Minibinder design against AGAP011254-PA

The target was AGAP011254-PA, a protein from a bilaterian animal, and the sequence used may represent one domain of it. The binding site consisted of a short helix and the loops around it.

Target sequence: MGLLFAKIWSLFGNEEHKLVMVGLDNAGKTTILYQFLMNEVVHTSPTIGSNVEEIVWKNIHFLVWDLGGQQSLRAAWSTYYTNTEFIIMVIDSTDRERLAVTREELYKMLQHEDLTKASLLVYANKQANSMSAAEISKQLDLTSIKNHQWHIQSCCALTGEGLYQGLEWIAQRIKKK

Starting minibinder, 79 residues: SGESAEERRERRRRQDRLHEEGLKLLLELRRRIVRGEANREIIESYRERLKEYAADLNPEYLDFIEKIEAQLEALFAAQ

This is the structural model for those sequences.
């Protein structure tokens, strides 16, 4: 598991990269970050109000917060969004009730001027007794998104299954730049 | 079982919240260890705080947290 992620991370090269990871509370964001960080050193520091975490791993900066909480961050939008290459949306596949809220907040983010160039990876986390990736794609109306490249990936944060495939999609997009 | 769909979701949300809070504590501890800002007293303080969240966690979540704790102990011992 760790060797596979190391190979993916090597494809990012030596340039600095910024990725934003969002999802509703308890969607599995921190678990996924730990899967990415296996044997690596991690820095976490709150940037504003303790609701945004920056995790720096080599030349990659992850900015992580709960979806919807960006309203409290208005004064720092440009700091968080500027030069963001990818948005990673983590969705709890068993949480049908809040998917509409997730859709609303996602589309607000995609309309932000600093995110118009960002590509979207959706992790459909927690597969058992849950919505399929196809159901989530339909509920989020991902096919209507025309101005961003996007991909949805089924995964299990606790086991790491599916996470490599999502990162591989991201890495392929970095190489084409 | 007679558990409603909403009761199942609420119980799971609580498990996810406890898990995430525990992981945030461990990320904070990891940062302090890496920066040389941790000692045995600090590590034990984090372990006591972690018990509050871990006591009610389902085994699969607890196993994940315990693996991370073991990694942090090894990282600290290598200092």
């Amino acid at each position: 598991m760790g060797l596979l992620f190391a190979k993916i991370w090597s494809l990012f090269g030596n340039e600095e990269h910024k990725l934003v990871m969002v999802g509703l509370d308890n969607a599995g964001k921190t678990t996924i970050l730990y899967q990415f960080l296996m044997n690596e050193v991690v820095h976490t520091s709150p940037t504003i109000g303790s609701n945004v975490e920056e995790i720096v791993w080599k030349n990659i900066h992850f900015l992580v917060w709960d979806l919807g909480g960006q309203q409290s961050l208005r004064a720092a939008w440009s700091t968080y969004y500027t030069n963001t290459e990818f948005i990673i949306m983590v969705i709890d596949s068993t949480d049908r009730e809040r998917l509409a809220v997730t859709r609303e907040e996602l589309y607000k983010m995609l309309q932000h001027e600093d995110l118009t160039k960002a590509s979207l990876l959706v992790y459909a986390n927690k597969q058992a007794n849950s919505m399929s990736a196809a159901e989530i794609s339909k509920q989020l109306d991902l096919t209507s998104i025309k101005n961003h490249q996007w991909h949805i990936q089924s995964c299990c944060a606790l086991t790491g299954e599916g996470l490599y495939q999502g990162l591989e999609w991201i890495a392929q997009r970095i190489k084409k730049k | 079982s007679g558990e409603s769909a909403e009761e199942r979701r609420e119980r799971r949300r609580r498990q996810d919240r406890l898990h995430e809070e525990g992981l945030k504590l461990l990320l904070e501890l990891r940062r302090r260890i890496v920066r040389g800002e941790a000692n045995r007293e600090i590590i034990e303080s984090y372990r006591e705080r972690l018990k509050e969240y871990a006591a009610d966690l389902n085994p699969e979540y607890l196993d994940f947290i315990e693996k991370i704790e073991a990694q942090l102990e090894a990282l600290f011992a290598a200092q």

All structures were computed, and every verdict on binding came from a prediction of the interface, not a measurement.

In the starting model, binder helices 1 and 3 lay against the target helix bearing T30, T31, Y34 and Q35. Binder L23, L27, F64 and I68 gathered around target Y34, while binder R9 and R13 reached target E97. Each round made substitutions in the parent sequence, meaning the best design up to that point.

Round 1 introduced Q71E/L72H into helix 3. Binder Q71 had only grazed target M38, and L72 had no lasting target contact. The pair was predicted to be severely damaging and was dropped. The variant could not be placed reliably on the target. A charge beside the nonpolar M38 may have been unfavorable, or losing the leucine may have loosened the binder's own packing.

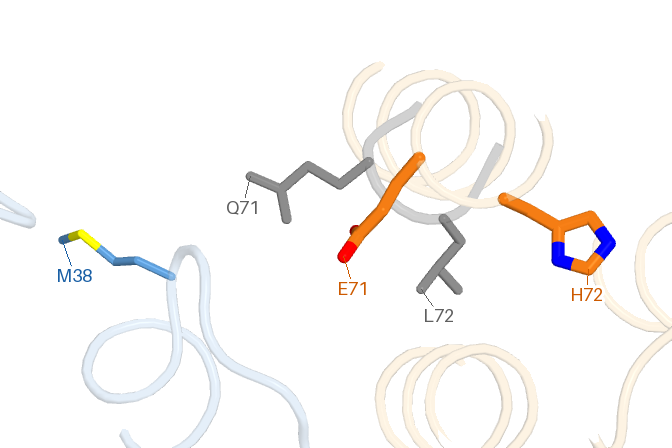
Q71E/L72H near target M38, with old side chains in gray, new ones in orange and target residues in blue. Throughout, dashed lines are the polar contacts of just the one model drawn; the description keeps to bonds found in a majority of the models.

Round 2 reversed two charges in helix 1 with R9E/E28R. Binder R9 had formed a salt bridge with target E97, whereas E28 had no regular partner on the target. The substitutions were predicted to be tolerated, with no clear gain, so the parent sequence stayed. E9 brushed target T94 and N129, and R28 remained free. New contacts elsewhere, including a hydrogen bond from binder D16 to target Q127, may have offset the lost salt bridge.

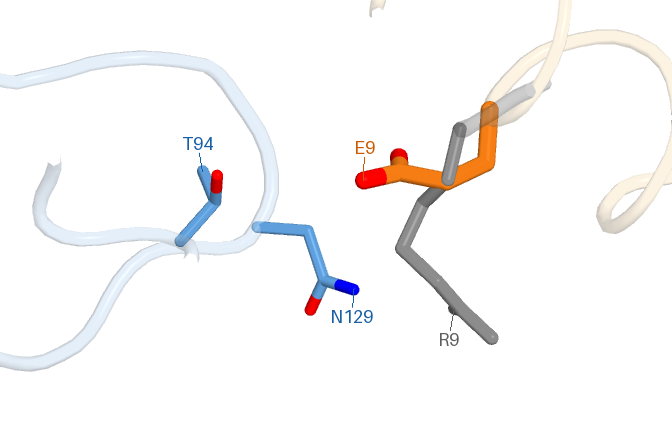
R9E with target T94 and N129.

Round 3 tested R13E alone. Binder R13 had paired with target E97 while lying close to the like-charged target R98. Predicted binding was essentially unchanged, and the substitution was not kept. E13 made no persistent target contact, and binder Q71 gained a hydrogen bond to the backbone of target L37. The arginine's attraction and repulsion may have roughly cancelled.

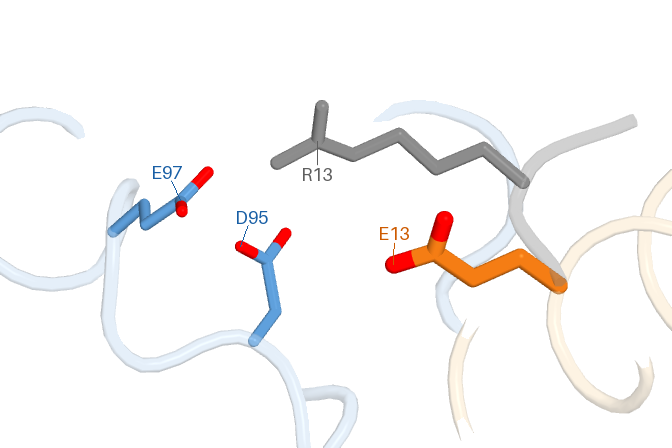
R13E with target D95 and E97.

In round 4, K24A/E28I replaced two charged residues of helix 1. Binder K24 had lightly touched target T30, and E28 had no stable contact. This was predicted to destabilize the complex and was set aside. No dependable bound structure emerged, and the sparse original contacts did not explain the loss.

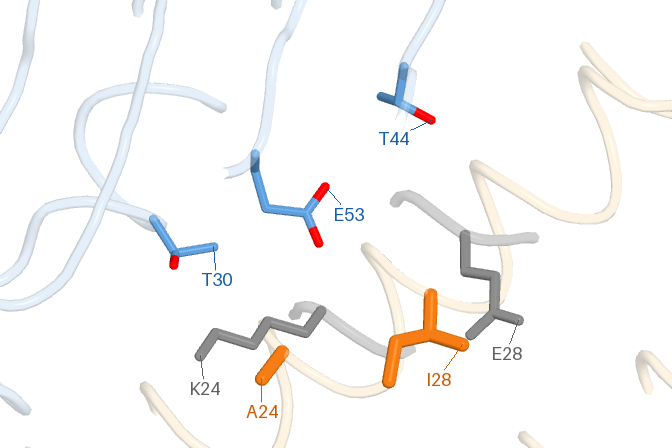
K24A/E28I with target T30, T44 and E53.

Round 5 made the single substitution Q71Y, at the helix 3 glutamine that skimmed target M38. It was predicted to stabilize the complex greatly, and the variant became the parent sequence. Y71 packed against target Y34, L37 and M38, so its ring probably covered a hydrophobic patch that glutamine had left exposed. Helix 1 also adjusted: binder L27 and R31 met target E53, and binder R30 settled against target L37. Hydrogen bonds from binder H19 to target T31 and from binder R30 to the target E40 backbone were lost.

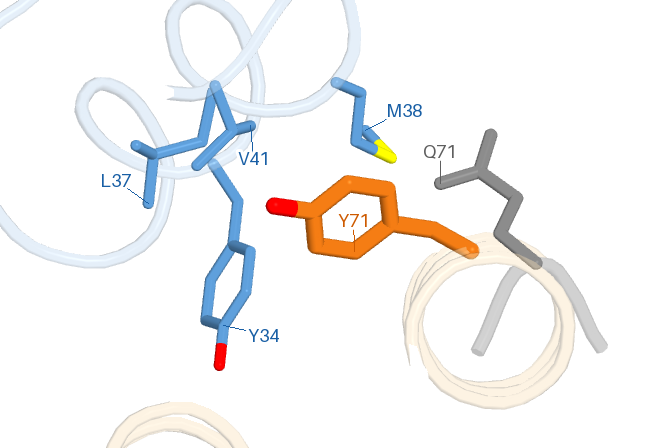
Q71Y with target Y34, L37, M38 and V41.

Round 6 tried L23F in helix 1, where the leucine rested on target T30 and T31. The prediction was a large loss of stability for the complex, and leucine was retained. The model found no convincing way to seat the variant, possibly because the space against the target helix was too tight for an aromatic ring.

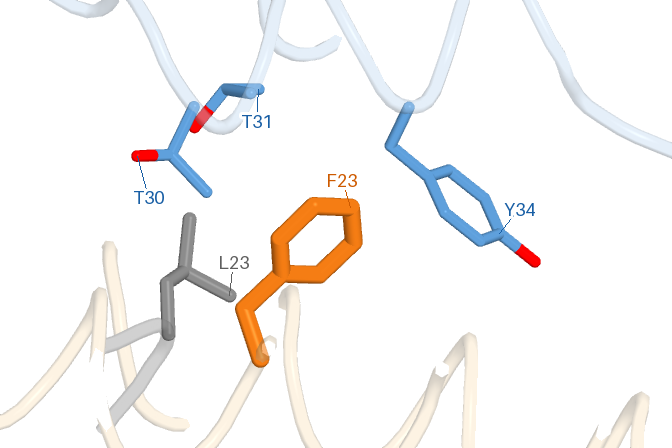
L23F with target T30, T31 and Y34.

Round 7 combined K24I/F64L. Binder K24 had made glancing contact with target T30 and D66, while F64 lay against target T31, Y34, Q35, M38 and L158. The combination was predicted to be highly damaging and was discarded. L64 reached only L158, I24 just grazed T30, and binder R31 lost its packing with target E53. The smaller side chain at 64 was the likelier cause, although neither substitution was tested alone.

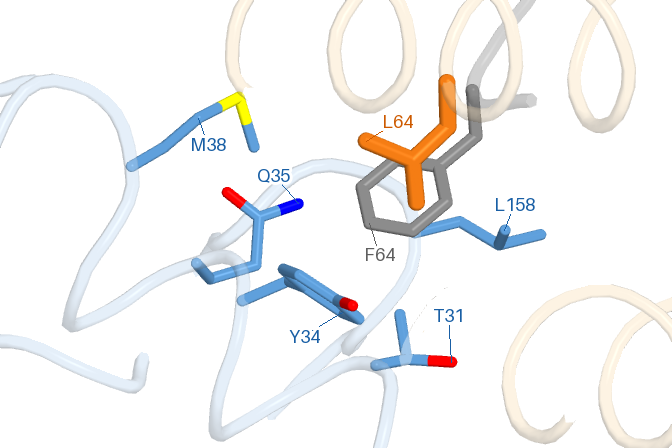
F64L with target T31, Y34, Q35, M38 and L158.

Round 8 changed both contacting helices with E20N/K67R. Binder E20 had leaned on target N26 and hydrogen-bonded to target T30, and K67 had scarcely reached target M38. The pair was predicted to be advantageous and was carried forward. N20 now hydrogen-bonded to N26, and R67 packed against M38. An amide can both donate and accept hydrogen bonds, and arginine offers a broader packing surface than lysine, so either might have contributed.

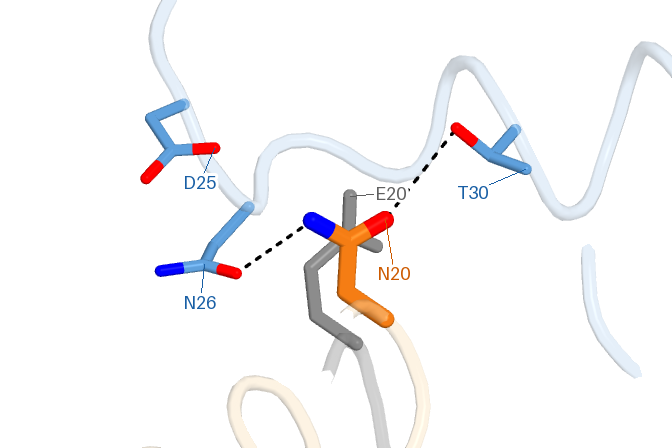
E20N with target D25, N26 and T30.

Round 9 examined D16E/L23G. Binder D16 had a salt bridge to target K126 and sat near the like-charged target D92, while L23 covered target T30 and T31. These substitutions were predicted to destabilize the complex sharply, leaving the parent sequence in place. The bound arrangement was uncertain. Glycine removes side-chain packing and favors helices poorly, which could explain the result, though the longer acid at 16 may also have mattered.

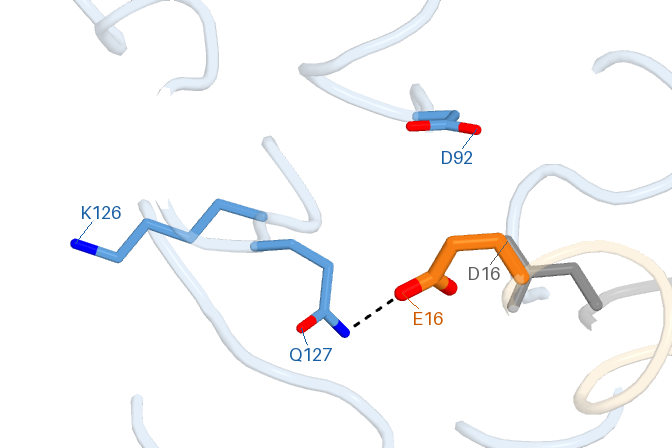
D16E with target D92, K126 and Q127.

In round 10, L23P/E60D altered the same leucine and shortened binder E60, which lay against target L158. The variant was rejected because its predicted binding was far weaker. It had no well-defined position on the target. Proline lacks the backbone NH needed for helical hydrogen bonding and probably distorted helix 1, but the effect of E60D could not be separated.

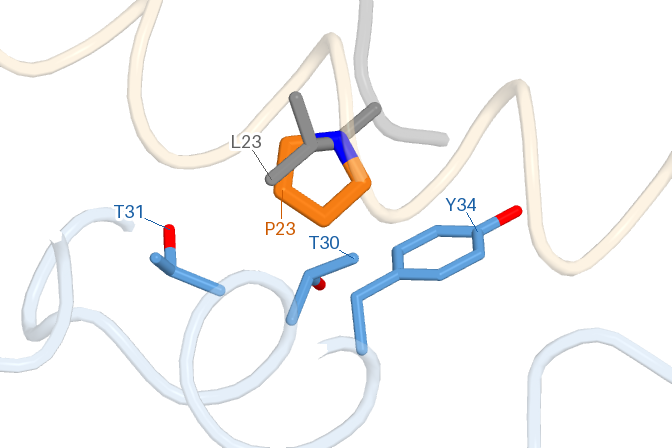
L23P with target T30, T31 and Y34.

Round 11 tested L26P/R67I. Binder L26 had shared a backbone hydrogen bond with target Y34, and R67 had rested on target M38. Together they were predicted to be very damaging, and neither was kept. No trustworthy complex was obtained. A proline inside helix 1 was again a plausible cause, and isoleucine may also have lacked the reach of arginine.

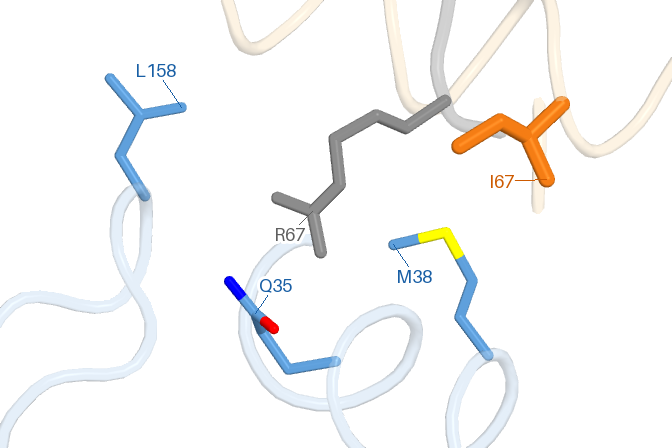
R67I with target Q35, M38 and L158.

Round 12 introduced R30L/Y61F, at binder residues that touched target L37 and L158, respectively. Strong destabilization of the complex was predicted, and the parent sequence stood. The variant's placement was unresolved. Both new side chains could in principle have kept nonpolar contacts, so the earlier packing offered no clear explanation.

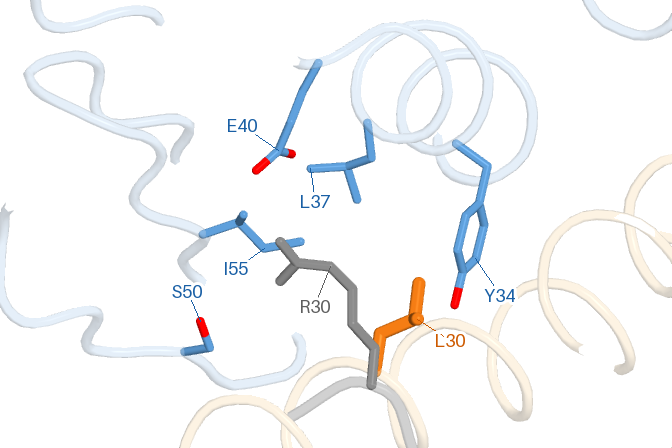
R30L with target Y34, L37, E40, S50 and I55.

Round 13 applied N20D/Y71Q. Binder N20 had hydrogen-bonded to target N26, and Y71 had covered target Y34, L37 and M38. The pair was predicted to be heavily damaging and was not adopted. D20 only brushed target N26 and T30, Q71 hydrogen-bonded to the M38 backbone, and binder R30 lost contact with L37. Given round 5, removing the ring probably accounted for much of the loss. An acid near target D25 may have added to it.

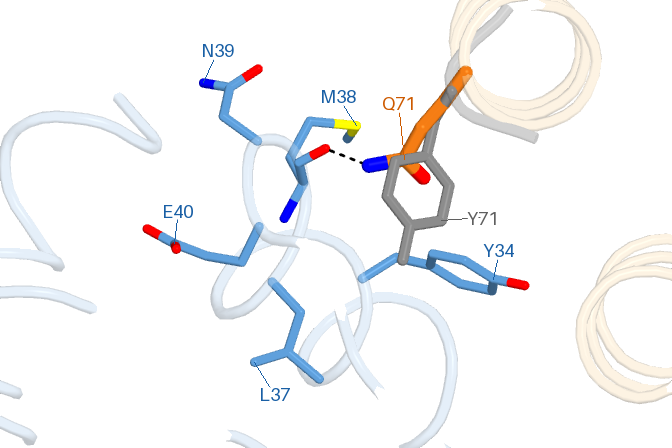
Y71Q with target Y34, L37, M38, N39 and E40.

Round 14 trimmed two hydrophobic side chains with L23V/I68V. Binder L23 had contacted target T30 and T31, and I68 had contacted target Y34 and M38. The substitutions were predicted to stabilize the complex, and both entered the parent sequence. V23 packed against T30 and Y34, while V68 kept the isoleucine's partners. Binder H19 regained its hydrogen bond to target T31, binder L27 reached target T30, and binder Y71 extended to target V41. Slightly smaller side chains may have let the helices settle closer, although neither substitution could be credited alone.

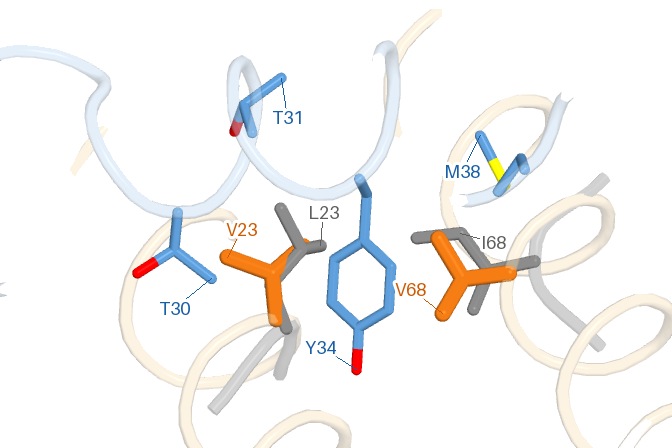
L23V/I68V with target T30, T31, Y34 and M38.

Round 15 replaced two arginines with R35W/R67L. Binder R35 had lain against target P46 and hydrogen-bonded to the target T47 backbone, while R67 touched target M38. This was predicted to be strongly damaging, so both arginines stayed. No reliable binding mode was found. Tryptophan may have been unable to reproduce the hydrogen bond to the loop, and leucine may have fitted M38 less well.

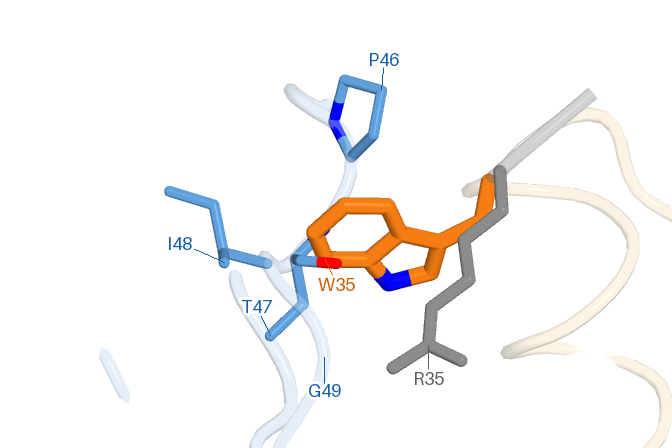
R35W with target P46, T47, I48 and G49.

The best design overall came from round 14 and carried E20N/L23V/K67R/I68V/Q71Y. It was predicted to bind far better than the starting design, with a confidently modelled interface.

Final sequence: SGESAEERRERRRRQDRLHNEGVKLLLELRRRIVRGEANREIIESYRERLKEYAADLNPEYLDFIERVEAYLEALFAAQ

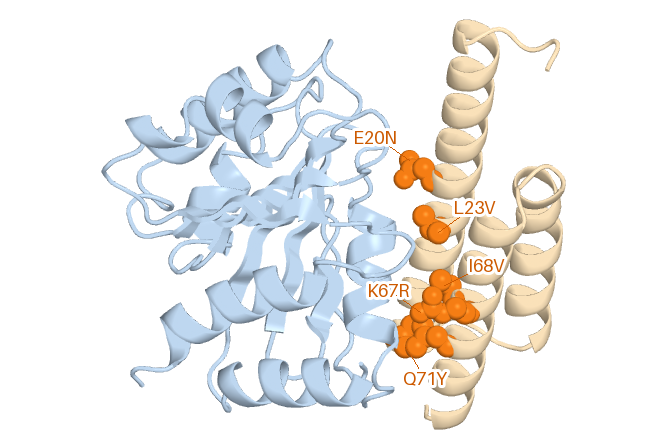
The final complex, with the target in pale blue, the binder in pale orange and side chains that differ from the start as orange spheres.

The predictions favored a binder that enclosed target Y34 and covered the neighboring L37 and M38. On helix 3, this meant aromatic residues at 64 and 71 with a compact hydrophobic residue at 68, and Y71 was the only gain shown in isolation. On helix 1, it meant a modest aliphatic side chain at 23, with L27 packing alongside. Around that core, the favored design had a neutral amide at 20 and a lysine at 24 facing target D25, and arginines at 30, 35 and 67, although the evidence for these came from paired substitutions. The salt bridges from binder positions 9 and 13 were individually dispensable. The predictions argued against an aromatic ring at 23 and, less directly, against glycine there, proline within helix 1, a smaller residue at 64 and an acid at 71.